# Mutating a nanobody against a DUF2188 domain-containing protein

Our target is a DUF2188 domain-containing protein from Rhodanobacteraceae.

Target sequence: MTHRKIGYFDVEGSCYVAKPGRWRGKYTISEDGEELAEKLCTTLHENEEDACAEGLTLGVTAARKLMKEREGFDPGEHE

Starting nanobody, numbered sequentially along the chain: EVQLVESGGGLVQPGGSLRLSCAASGFTFRRYAMSWVRQAPGKGLEWIGRIAANGNTIYNPSLKSLVTISRDNSKNTLYLQMNSLRAEDTATYYCATNQYSISSDKWTTYWGQGTTVTVSS

Every structure here, and every verdict on whether binding rises, falls or holds, is computed rather than measured.

## 1. Ser103Lys

We begin in the nanobody's CDR3 loop with Ser103Lys, which is predicted to bind worse than the starting design, our first incumbent. Ser103 uses its backbone to hydrogen-bond with target Lys39. The variant cannot be placed reliably on the target, so we can only suspect that the two lysines repel.

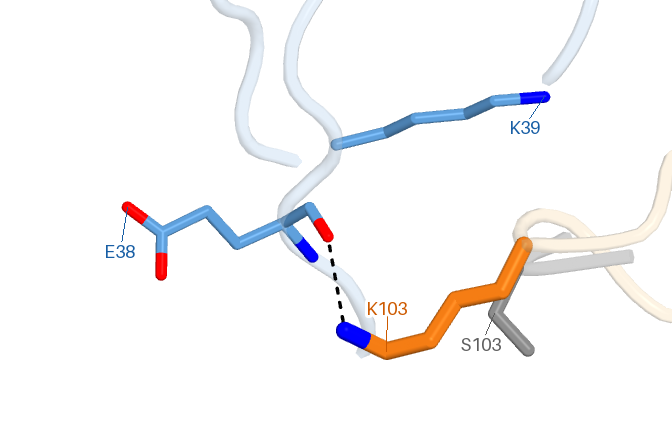
Ser103Lys near target Glu38 and Lys39, with the old side chain gray, the new one orange and target residues blue. The close-ups each come from a single predicted structure, whose polar contacts are dashed; some don't hold up in repeat predictions, and the text doesn't count them.

## 2. Tyr32Ile, Ala33Val, Gln99Ala

Combine Tyr32Ile and Ala33Val in CDR1 with Gln99Ala in CDR3, and the nanobody is predicted to bind far worse. Tyr32 rests against Glu69 on the target's helix, which the other two only graze. Losing that ring may matter, but we have three mutations and no trustworthy new structure.

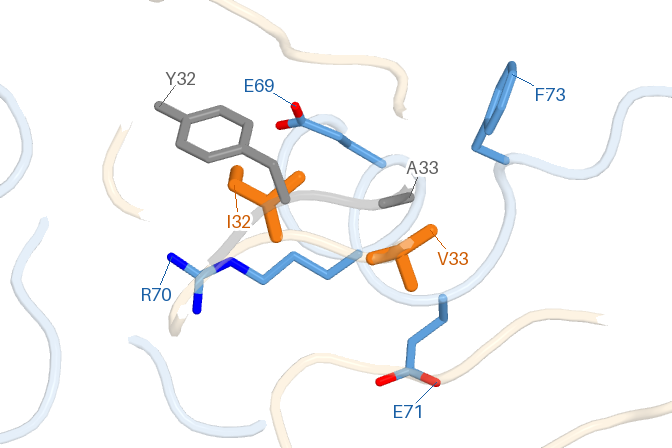
Ala33Val and Tyr32Ile beside target Glu69, Arg70 and Glu71.

## 3. Ser103Asp

Back in CDR3, Ser103Asp is predicted to bind far better. The backbone hydrogen bond to target Lys39 fades to a glancing contact, while the binder's Ile102 gains packing on target Ala62. With lysine unfavorable here and aspartate favorable, we might infer that negative charge suits the neighborhood of Lys39, although no salt bridge appears. This variant becomes the incumbent.

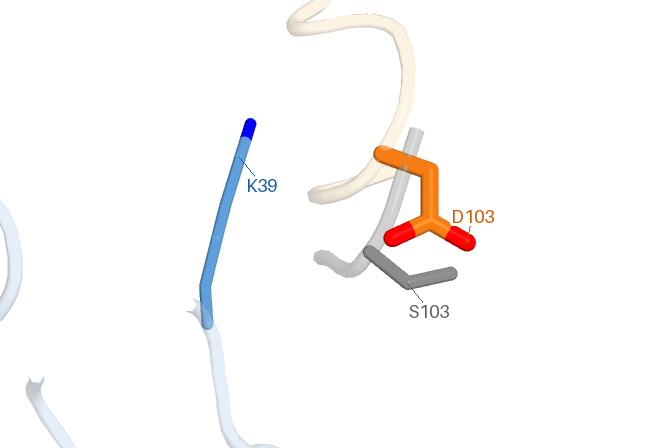
Ser103Asp next to target Lys39.

## 4. Ala33Leu

With Ala33Leu in CDR1, the design is predicted to bind worse, so we keep alanine. Both residues make a backbone-to-backbone hydrogen bond with target Glu69, and the differences lie elsewhere. The binder's Asn54 gains hydrogen bonds and packing with target Glu71, but its Arg50 loses a bond to that residue's backbone. Its Asn98 and Ile102 also come off target Phe73 and Ala62, respectively. Perhaps the bulkier side chain shifts the whole fit.

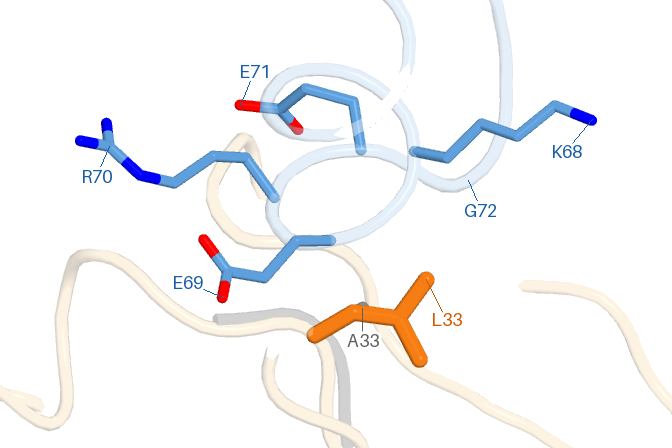
Ala33Leu alongside target Lys68 through Gly72.

## 5. Arg31Asp, Ala33Asn, Gln99Asn

Next come Arg31Asp, Ala33Asn and Gln99Asn, together predicted to bind far worse. In the incumbent, Arg31 of CDR1 forms a salt bridge with target Glu34 and leans on target Arg70, while Ala33 and Gln99 meet target Glu69. Aspartate could turn that bridge into repulsion, though the new arrangement is uncertain.

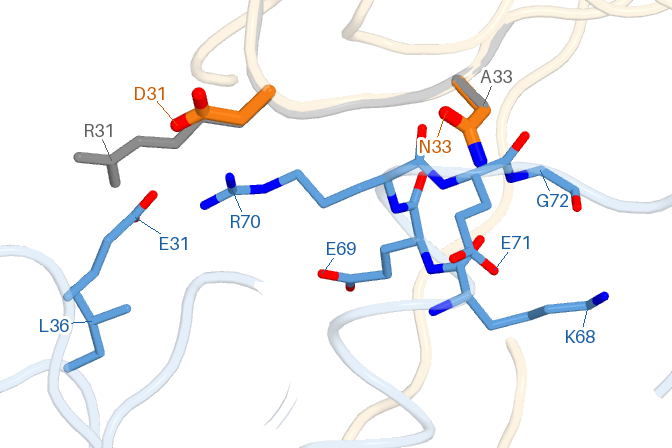
Arg31Asp and Ala33Asn, overlaid on the incumbent's pose, near target Glu31, Glu69 and Arg70.

## 6. Tyr100Ile

A lone CDR3 mutation, Tyr100Ile, is predicted to bind far worse. The tyrosine lies across Ala62, Lys65 and Glu69 of the target's helix, and its backbone hydrogen-bonds to Glu69. No dependable complex emerges with isoleucine. Presumably a short, branched side chain cannot span successive helical turns as the ring does.

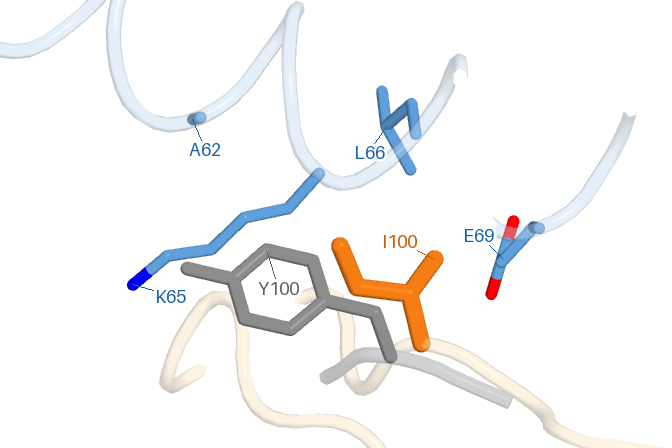
Tyr100Ile, superimposed on the incumbent's pose, against target Ala62, Lys65, Leu66 and Glu69.

## 7. Arg31Leu, Tyr32Ser, Trp107Phe

The variant carrying Arg31Leu, Tyr32Ser and Trp107Phe is predicted to bind much worse. It gives up the charge that pairs with target Glu34 and the ring on target Glu69. It also shrinks the CDR3 tryptophan that covers target Lys65, Lys68, Glu69 and Phe73. Its placement is unresolved, and any of these losses could contribute.

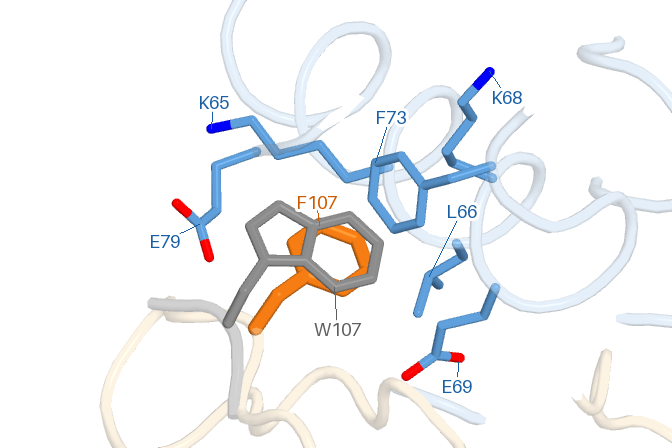
Trp107Phe, laid onto the incumbent's pose, among target Lys65, Lys68, Glu69 and Phe73.

## 8. Arg31Ser, Arg50Phe, Tyr100Arg

What about Arg31Ser, Arg50Phe and Tyr100Arg, one in each loop? This variant is predicted to bind far worse. Serine cannot keep the salt bridge to target Glu34, phenylalanine cannot donate arginine's hydrogen bond to the backbone of target Glu71, and the tyrosine ring is gone. Without a reliable structure, those remain candidate explanations.

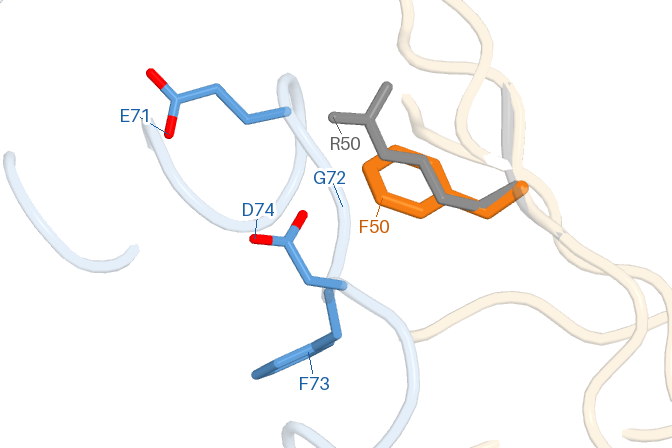
Arg50Phe, overlaid on the incumbent's pose, beside target Glu71 through Asp74.

## 9. Ala33Pro, Asn98Gly, Ile102Leu

Predicted binding is far worse with Ala33Pro, Asn98Gly and Ile102Leu. Proline lacks an amide hydrogen and might disrupt the backbone pairing with target Glu69. Glycine removes the side chain lying on target Phe73, and leucine reshapes the one touching target Ala62. Where this variant would sit is unclear.

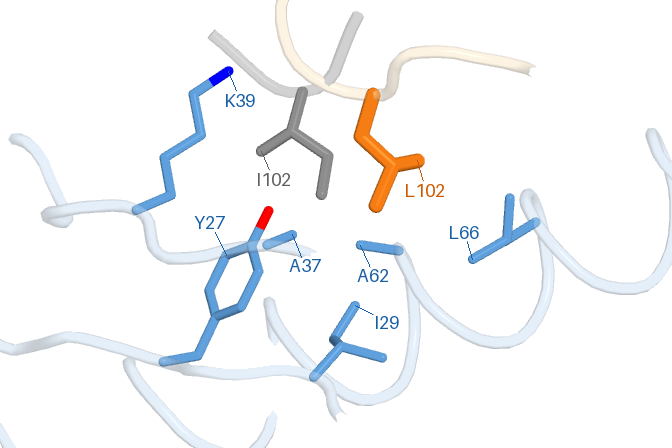
Ile102Leu among target Tyr27, Ala37, Lys39, Ala62 and Leu66.

## 10. Arg50Met, Ala53Tyr, Tyr100Gln

Now take Arg50Met, Ala53Tyr and Tyr100Gln, a set predicted to bind far worse. Ala53 in CDR2 nestles against target Arg70, backbone bonded to backbone, so tyrosine may be too large there. But the side chains of binder Arg50 and Tyr100 also disappear, and we get no credible geometry to inspect.

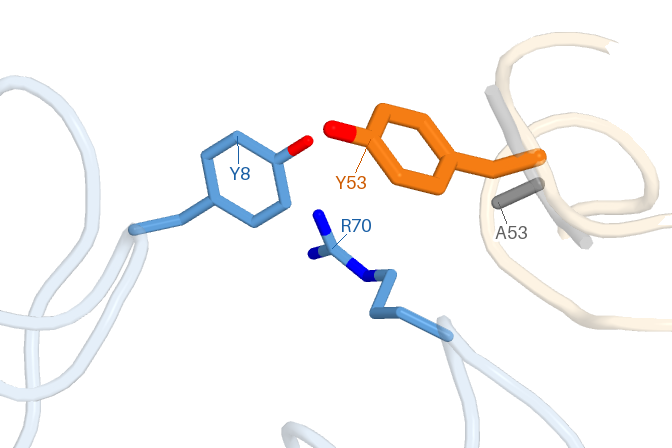
Ala53Tyr, placed on the incumbent's pose, near target Tyr8 and Arg70.

## 11. Ala53Asp, Tyr100Thr, Ile102Ala

Ala53Asp, Tyr100Thr and Ile102Ala give a nanobody predicted to bind much worse. A charge replaces the methyl group beside target Arg70, and both CDR3 side chains touching target Ala62 shrink. Lost nonpolar surface is a plausible cause, though the new contacts are unknown.

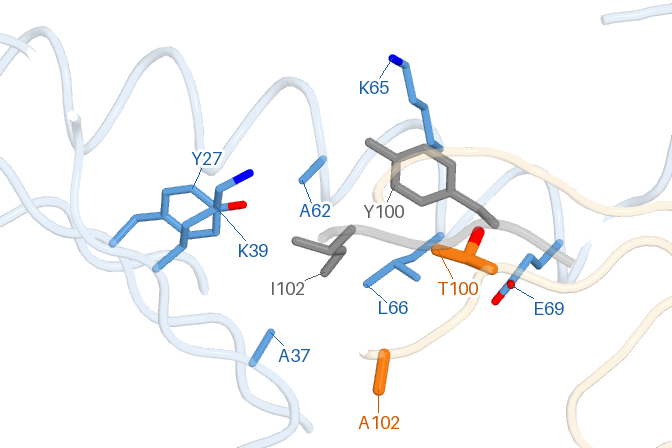
Ile102Ala and Tyr100Thr, overlaid on the incumbent's pose, facing target Tyr27, Ala62, Lys65 and Leu66.

## 12. Ile58Val, Ile102Asn, Asp105Ile

With Ile58Val, Ile102Asn and Asp105Ile, we get far worse predicted binding. Ile58 in CDR2 only brushes target Asp74, so suspicion falls on CDR3, where a nonpolar contact residue turns polar and the charge pairing with target Lys65 vanishes. The modelled complex is too uncertain to say more.

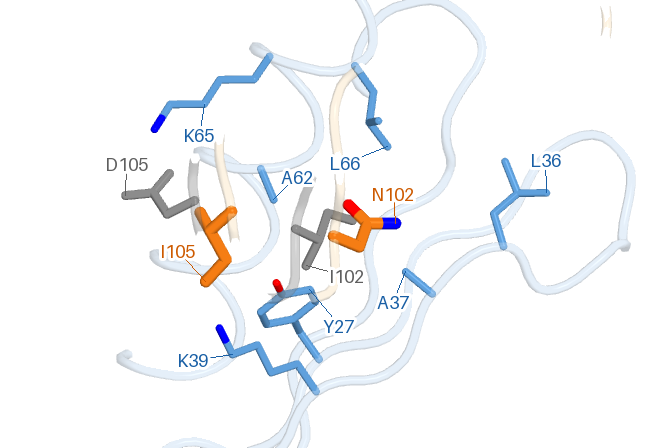
Ile102Asn and Asp105Ile, set on the incumbent's pose, near target Lys39, Ala62 and Lys65.

## 13. Ile58Leu, Ile102Pro, Trp107Phe

The combination of Ile58Leu, Ile102Pro and Trp107Phe is predicted to bind far worse. Ile102 hydrogen-bonds to target Lys39 through its backbone, which proline could distort, and phenylalanine offers the helix less surface than tryptophan. The variant finds no convincing position, and no single mutation can be blamed.

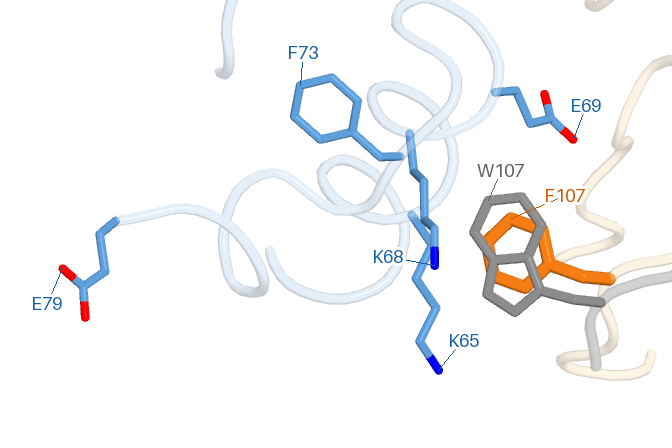
Trp107Phe beside target Lys65, Lys68, Glu69 and Phe73.

## 14. Ala33Ser

On its own, Ala33Ser is predicted to bind far worse. Alanine's bond to target Glu69 uses backbone atoms that serine shares, yet the variant has no reliable fit. The contacts don't explain this one.

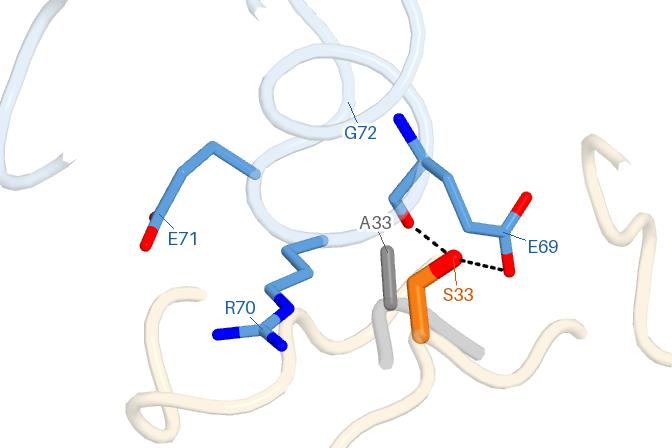
Ala33Ser next to target Glu69 through Gly72.

## 15. Asp105Gln

Make the mutation Asp105Gln in CDR3, and the design is predicted to bind far worse. Aspartate forms a salt bridge with target Lys65, whereas glutamine is polar but neutral. Although the new contacts can't be established, this suggests that the charge itself matters.

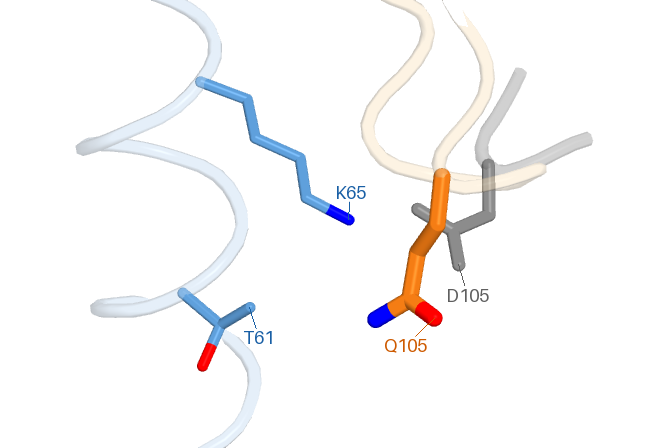
Asp105Gln, superimposed on the incumbent's pose, with target Thr61 and Lys65.

## 16. Arg31Lys, Ala33Leu, Gln99Arg

Together, Arg31Lys, Ala33Leu and Gln99Arg are predicted to bind better. Lys31 bridges to target Glu31 instead of Glu34 and still leans on target Arg70, though its backbone bond there goes. Leu33 pairs with the backbone of target Arg70 as well as Glu69. Where glutamine hardly reached target Glu69, Arg99 lies against it and forms a salt bridge.

Nearby, binder Tyr32 gains packing on target Arg70 as binder Ala53 loses it, and the backbones of Ala53 and Asn54 bond to target Glu71. Binder Asn98 and Ile102 release target Phe73 and Ala62.

Remember that Ala33Leu alone is unfavorable, so its companions appear to compensate or change how it fits. The new salt bridge is a tempting explanation, but no variant isolates it. All three mutations join Ser103Asp in the incumbent.

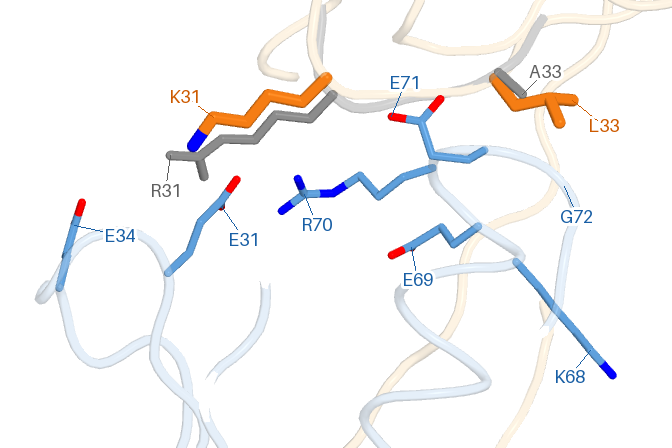
Arg31Lys and Ala33Leu near target Glu31, Glu34, Glu69 and Arg70.

## 17. Ile102Trp

In CDR3, Ile102Trp is predicted to bind far worse than this incumbent. Isoleucine touches Tyr27 and Ala37 on the target's strands and Leu66 on its helix. Tryptophan keeps Ala37 and the backbone bond to target Lys39, but trades Tyr27 and Leu66 for target Ala62, which the binder's Tyr100 no longer contacts. The large ring seems to fit this space poorly and may crowd its neighbor.

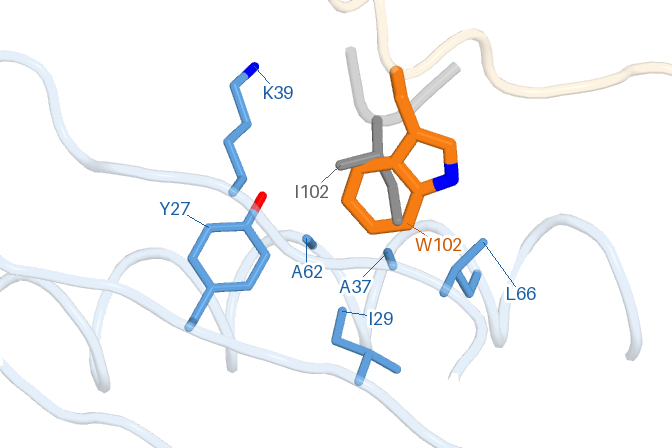
Ile102Trp among target Tyr27, Ala37, Lys39, Ala62 and Leu66.

## What this target wants

The best design carries Arg31Lys, Ala33Leu, Gln99Arg and Ser103Asp. It is predicted to bind far better than the start, with a confidently modelled interface.

Final sequence: EVQLVESGGGLVQPGGSLRLSCAASGFTFRKYLMSWVRQAPGKGLEWIGRIAANGNTIYNPSLKSLVTISRDNSKNTLYLQMNSLRAEDTATYYCATNRYSIDSDKWTTYWGQGTTVTVSS

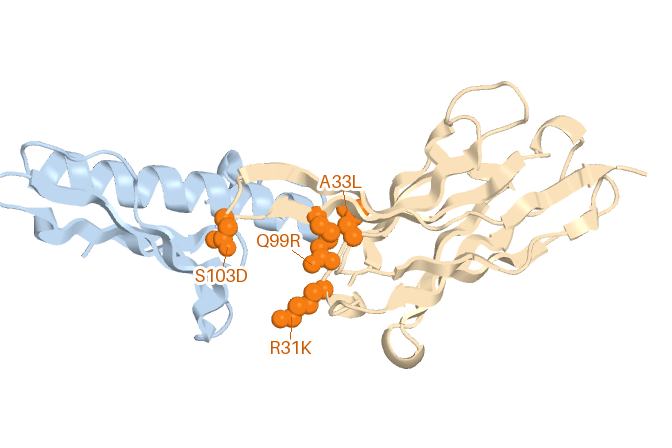
The final complex, with the target pale blue, the binder pale orange and the mutated side chains as orange spheres.

The predictions favor aromatic side chains along the target's helix from Ala62 to Arg70. The clearest case is binder Tyr100, since Tyr32 and Trp107 change only in combinations. They also favor isoleucine at binder position 102, between helix and strands, and backbone hydrogen bonds from binder positions 33, 53 and 54 to target Glu69 through Glu71.

Around that core, they favor complementary charges: aspartates at binder positions 103 and 105 for target Lys39 and Lys65 and, less certainly, positive residues at 31 and 99 for target Glu31 and Glu69.

They argue against lysine at binder position 103, a neutral residue at 105, losing the ring at 100 and tryptophan at 102. At position 33, they prefer alanine to either serine or leucine as a lone mutation, and leucine comes out ahead only alongside Lys31 and Arg99.